# Mutating a nanobody against ribonuclease P protein

The target was the protein component of ribonuclease P from Actinomycetes, part of the enzyme that trims the 5′ leader from precursor tRNA. The site lay on its C-terminal helices and a neighboring loop.

Target sequence: MLPAANRLKKKSDFAIALSGRKINSKSFQLFLHRSTENAPPKAGLIVAKSVGNSVVRHRVARKLRHAISPILPLLPNGSLLVARAFPQSASEISSTQLSDEFEAALKKALA

Starting nanobody: DVQLVESGGGLVQPGGSLRLSCAASESISSIRMLAWYRQGPGEQRELVAVIIGDDLRLYADSVKGRFTISRDNAKNMVYLLMSNLRPEDTAVYYCNRLGYGPWGQGTQVTVSS

All structures and binding effects here were computed, and none is an experimental finding. Residues are numbered sequentially along each chain, without an antibody numbering scheme.

Initially, nanobody Leu47, Val50, Leu58 and Leu98 covered a hydrophobic patch formed by target Pro70, Ile71 and Leu74. Nanobody Arg32 and Met33 lay against target Glu103, while Asp55 and Leu56 met target Lys107. Each candidate was compared with the parent sequence, the best design up to that point.

## Arg32 to Lys, Val50 to Phe

The first candidate changed CDR1 Arg32, which rested on target Glu103, to Lys, and CDR2 Val50, which touched target Ile71 and Leu74, to Phe. Predicted binding was reduced, and no reliable pose emerged. Phenylalanine may have crowded the patch, but either mutation could have been responsible.

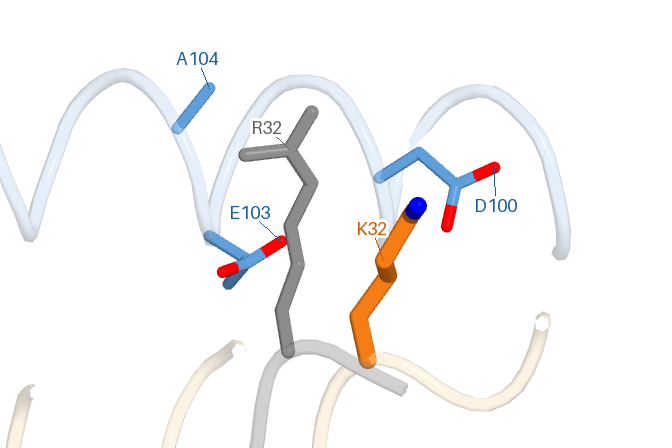
Arg32 to Lys near target Asp100, Glu103 and Ala104, with the old side chain gray, the new one orange and target residues blue. In every panel, a dashed line is a polar contact in that particular model; the text goes by what most predictions agree on, which may be fewer bonds.

## Tyr59 to Trp

CDR2 Tyr59, which only grazed target Leu74, became Trp. The calculation disfavored this candidate and could not place it with confidence. So marginal a contact does little to explain the loss.

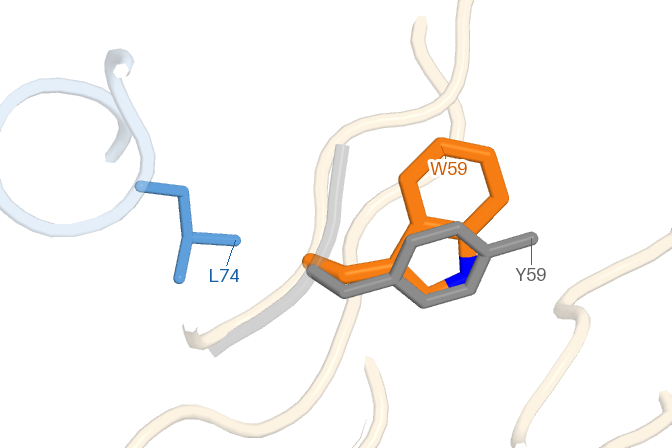
Tyr59 to Trp beside target Leu74.

## Leu98 to Phe, Gly99 to Leu

In CDR3, Leu98 sat against target Pro70 and Ile71, and Gly99 brushed Pro70. They became Phe and Leu, respectively. The modelled interface deteriorated, leaving the pose uncertain. Added bulk or the loss of glycine's flexibility may have disturbed the loop.

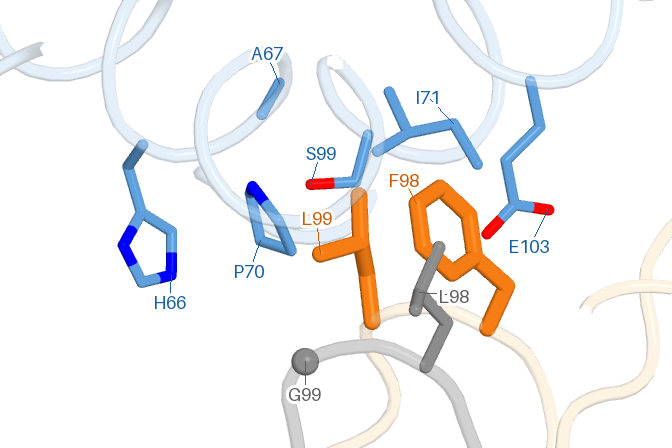
Leu98 to Phe and Gly99 to Leu near target Pro70 and Ile71.

## Met33 to Lys, Tyr100 to Arg

CDR1 Met33, lying against target Glu103, became Lys, and CDR3 Tyr100, which had no lasting target contact, became Arg. Predicted binding improved, and this became the parent sequence.

Lys33 added a salt bridge to Glu103, while Arg100 found no steady partner. Some packing by nanobody Arg32, Val50 and Leu56 was lost. Extra positive charge plausibly suited the acidic surface, though neither mutation was tested alone.

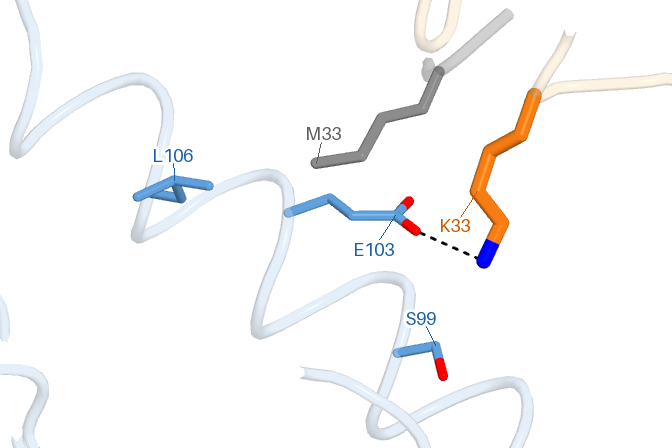
Met33 to Lys near target Ser99, Glu103 and Leu106.

## Leu98 to Asn

Nanobody Leu98, now resting on target Pro70, was changed to Asn. Predicted binding fell, with no dependable pose. A small polar amide probably covered the proline ring less well than leucine had.

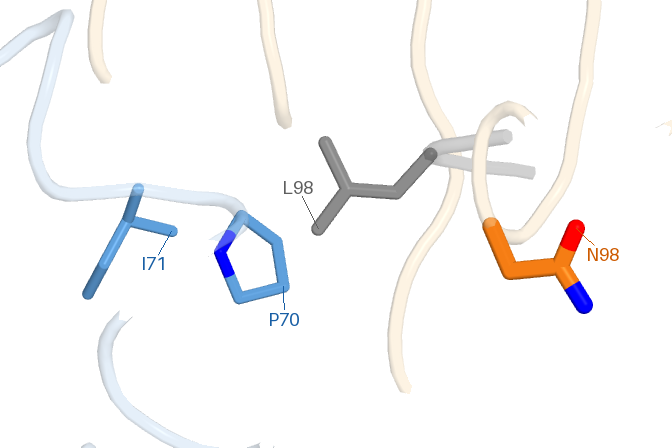
Leu98 to Asn beside target Pro70 and Ile71.

## Lys33 to Arg, Ile52 to Pro, Tyr59 to Gln

Nanobody Lys33, paired with target Glu103, became Arg. CDR2 Ile52, touching target Ile71 and Glu103, became Pro, and Tyr59, at the edge of target Leu74, became Gln. The calculation strongly disfavored the combination and gave no trustworthy pose. Proline, which lacks a backbone hydrogen-bond donor, may have distorted CDR2, but its effect was not isolated.

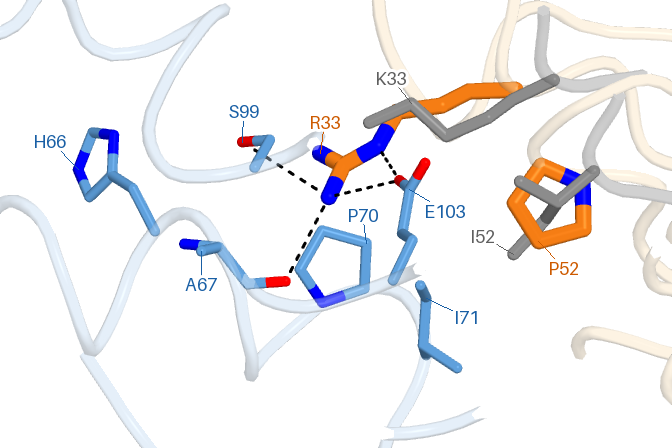
Lys33 to Arg and Ile52 to Pro near target Pro70, Ile71 and Glu103.

## Arg32 to Asn, Leu56 to Ile

Nanobody Arg32, by now forming salt bridges with target Asp100 and Glu103, became Asn. CDR2 Leu56, against target Lys107, became Ile. The modelled interface deteriorated sharply, and the pose was unresolved. Losing the salt bridges may have been costly in this particular background.

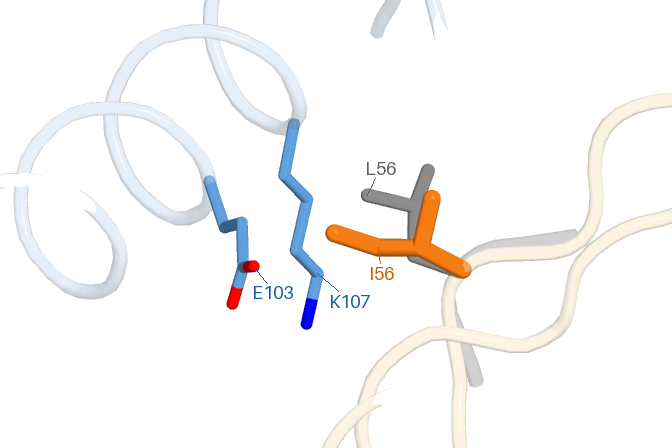
Leu56 to Ile near target Glu103 and Lys107.

## Arg32 to Asn, Ile52 to Leu, Leu98 to Asn

This candidate replaced the nanobody's salt-bridging Arg32 with Asn, Ile52 (on target Ile71 and Glu103) with Leu, and Leu98 (on target Pro70) with Asn. Predicted binding was essentially unchanged, so the parent sequence stayed.

Asn32 only skimmed target Glu103 and Ala104, Leu52 kept the old contacts, and Asn98 had no stable partner. Nanobody Arg100 gained packing and a hydrogen bond with target His66, perhaps offsetting the losses.

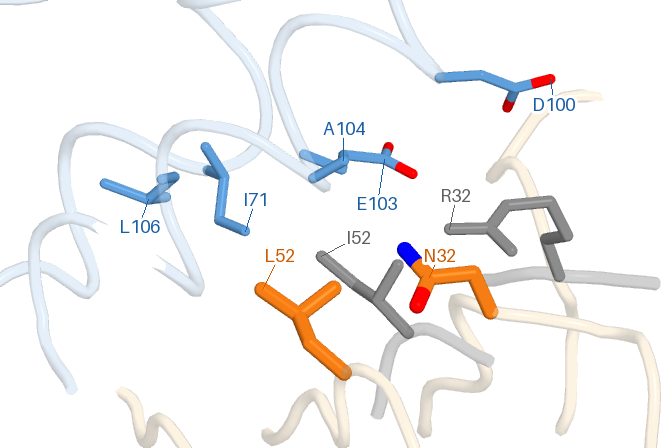
Ile52 to Leu and Arg32 to Asn near target Ile71, Asp100, Glu103 and Ala104.

## Lys33 to Met, Ile52 to Leu, Leu56 to Ile

Nanobody Lys33, paired with target Glu103, reverted to Met. Ile52, on target Ile71 and Glu103, became Leu, and Leu56, on target Lys107, became Ile. Predicted binding improved greatly, and all three mutations were carried forward.

Met33 still lay on Glu103, Leu52 now met target Leu106 and Lys107, and Ile56 reached Leu110 as well as Lys107. Nanobody Arg32 traded its salt bridges for packing and a hydrogen bond to the target Asp100 backbone, and Asp55 lost its bridge to Lys107. Better nonpolar fit along the helix may have outweighed the lost charge pairs.

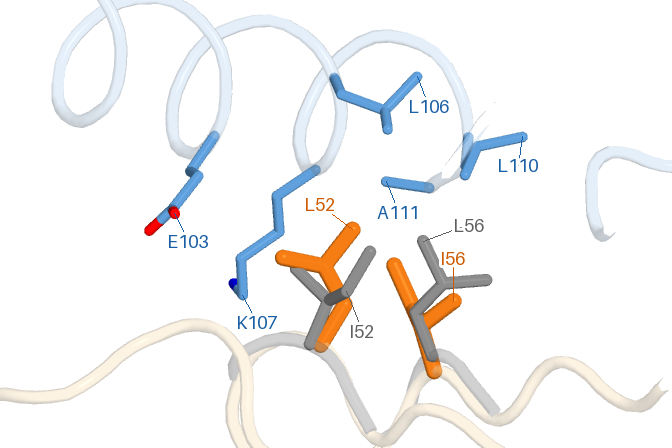
Ile52 to Leu and Leu56 to Ile near target Leu106, Lys107 and Leu110, with the old binder laid onto the new pose.

## Ile56 to Leu

Nanobody Ile56, spanning target Lys107 and Leu110, was returned to Leu. The modelled interface deteriorated. Leu56 kept only the Leu110 contact, suggesting that isoleucine's branching near the backbone fitted this pose better.

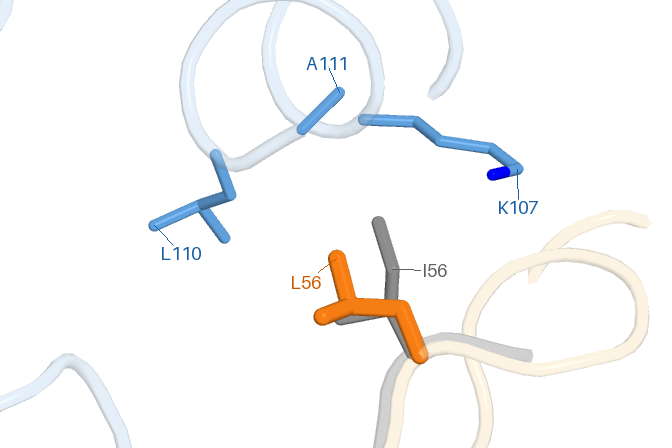
Ile56 to Leu beside target Lys107, Leu110 and Ala111.

## Leu52 to Glu, Arg100 to Gly

Nanobody Leu52, against target Leu106 and Lys107, became Glu. Arg100, which in this parent sequence formed salt bridges with target Asp100 and Glu103, became Gly. Predicted binding dropped steeply, with no credible pose. Placing a carboxylate on a nonpolar surface and removing the salt bridges could both have contributed.

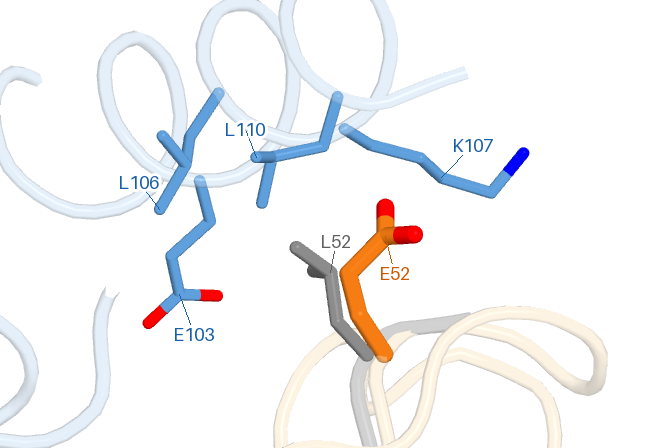
Leu52 to Glu near target Glu103, Leu106 and Lys107, with the variant laid onto the earlier design's pose.

## Arg32 to Asn

Nanobody Arg32, which touched target Glu103 and Ala104 and hydrogen-bonded to the Asp100 backbone, was changed to Asn on its own. The calculation favored this candidate, making it the parent sequence.

Asn32 lay against Glu103 and hydrogen-bonded to target Lys107. Nanobody Met33 gained target Ile71 and Leu106, and Arg100 bonded to the target Thr96 backbone. Unlike in the earlier Asn32 candidates, the arginine being replaced had no salt bridges to lose, which may explain the different result.

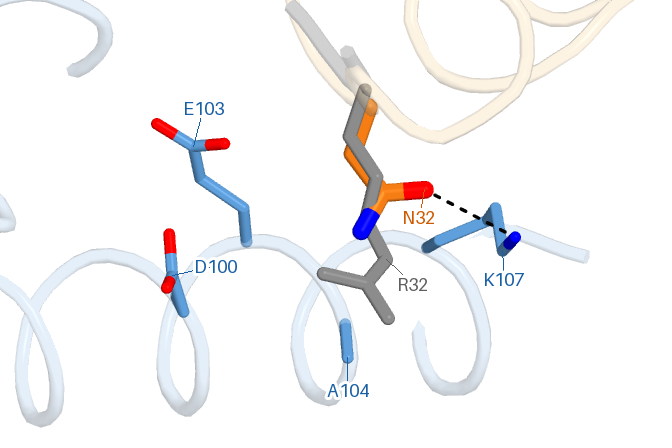
Arg32 to Asn near target Asp100, Glu103, Ala104 and Lys107.

## Met33 to Asp, Leu52 to Trp, Arg100 to Tyr

Nanobody Met33, on target Ile71, Glu103 and Leu106, became Asp. Leu52, on target Leu106 and Lys107, became Trp, and Arg100, paired with target Asp100 and Glu103, became Tyr. The modelled interface deteriorated severely, and no pose was convincing. Repulsion from Glu103, crowding and lost salt bridges were all plausible causes.

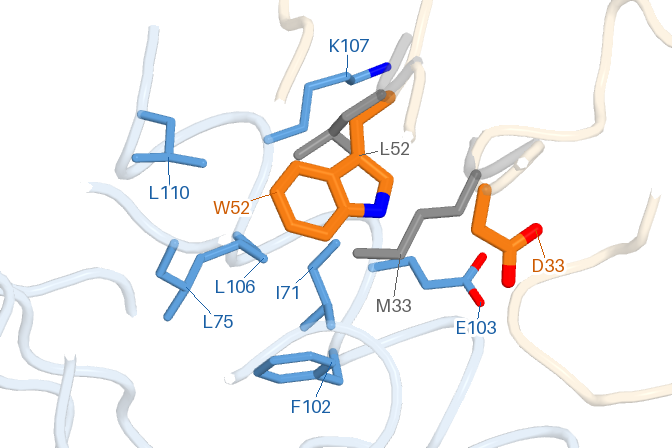
Leu52 to Trp and Met33 to Asp near target Ile71, Glu103 and Leu106, with the variant laid onto the earlier design's pose.

## Arg100 to Tyr

Besides its salt bridges, nanobody Arg100 touched target Ser99 and bonded to the Thr96 backbone. It was changed to Tyr with no accompanying mutation. Predicted binding was greatly reduced.

Tyr100 merely brushed Ser99, and target Ile71 exchanged nanobody Met33 for Leu98 as a partner. A neutral ring evidently could not replace arginine against the acidic residues.

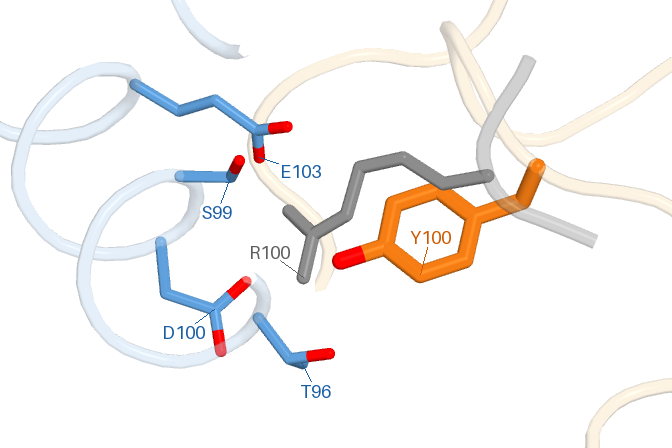
Arg100 to Tyr near target Thr96, Ser99, Asp100 and Glu103.

## Gly53 to Asp, Arg100 to Lys

CDR2 Gly53, barely reaching target Lys107, became Asp, and nanobody Arg100, with its salt bridges and backbone hydrogen bond, became Lys. The calculation heavily disfavored the pair.

Asp53 lay against Lys107 without a salt bridge. Lys100 kept the bridges and hydrogen-bonded to target Ser99, but lost Thr96. Nanobody Asn32, Met33 and Leu52 also lost contacts. Preserving the charge was not enough here, although Asp53 may have caused the disruption.

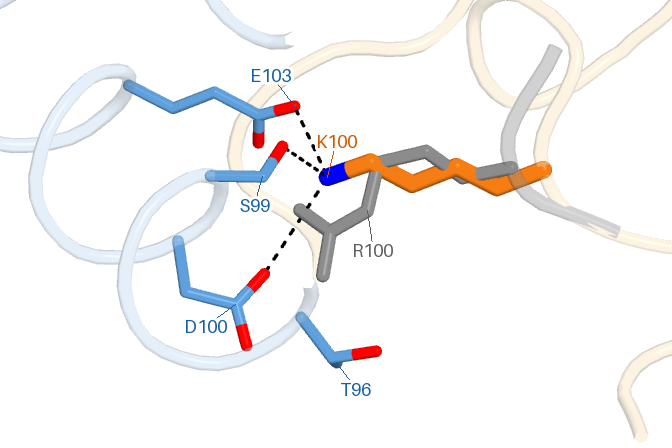
Arg100 to Lys near target Thr96, Ser99, Asp100 and Glu103.

## Leu58 to Tyr

CDR2 Leu58, nestled against target Ile71, Leu74 and Pro76, became Tyr. Predicted binding fell sharply.

Tyr58 reached target Leu75 and Leu110 but left Ile71. Nanobody Arg97 gained a salt bridge to target Asp100, while Met33 lost Leu106 and Ile56 lost Lys107. The larger ring probably shifted the binder out of its close fit.

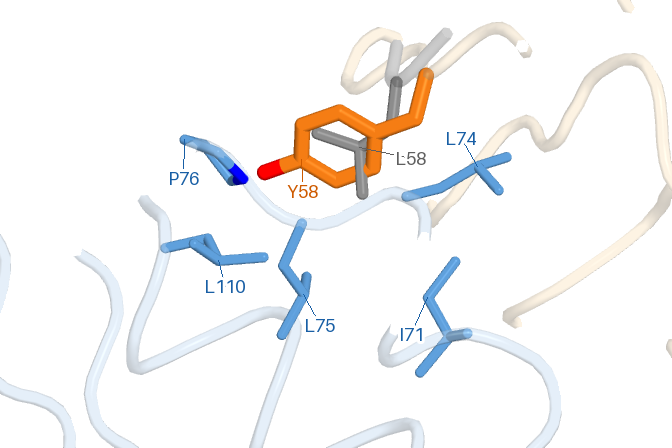
Leu58 to Tyr among target Ile71, Leu74, Leu75, Pro76 and Leu110.

## The resulting design

The best design carried Arg32 to Asn, Ile52 to Leu, Leu56 to Ile and Tyr100 to Arg. Its interface was modelled with confidence, and its predicted binding was far better than the starting nanobody's.

Final nanobody: DVQLVESGGGLVQPGGSLRLSCAASESISSINMLAWYRQGPGEQRELVAVILGDDIRLYADSVKGRFTISRDNAKNMVYLLMSNLRPEDTAVYYCNRLGRGPWGQGTQVTVSS

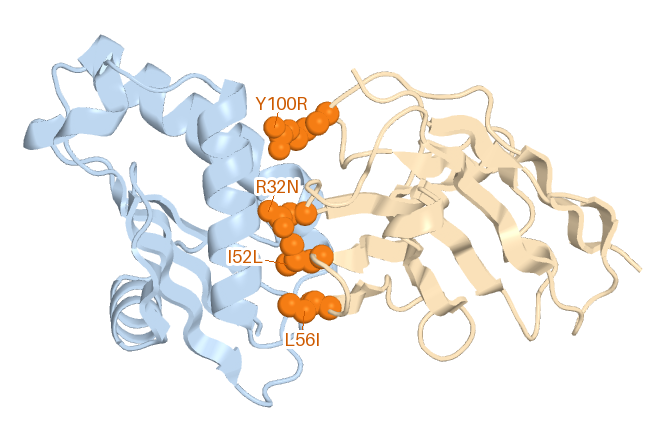
The final complex, with the target pale blue, the binder pale orange and side chains that differ from the start as orange spheres.

## What this target wants from a binder

The predictions favored medium-sized aliphatic side chains over the nonpolar surface. Nanobody Leu47, Val50, Leu58 and Leu98 covered target Pro70, Ile71, Leu74 and Pro76, while Met33, Leu52 and Ile56 extended the packing to target Leu106, Lys107 and Leu110.

At the polar edge, they favored Arg at nanobody position 100, facing target Asp100 and Glu103. A small amide at position 32, bonding to target Lys107, was favored once the neighboring packing was in place.

The calculations argued against an aromatic ring at nanobody position 58, Trp at 59, Leu at 56 in the later pose, and losing Arg100. Aromatics at 50, 52 and 98 and acids at 33, 52 and 53 also fared poorly, though only in combinations, so the case against each is weaker.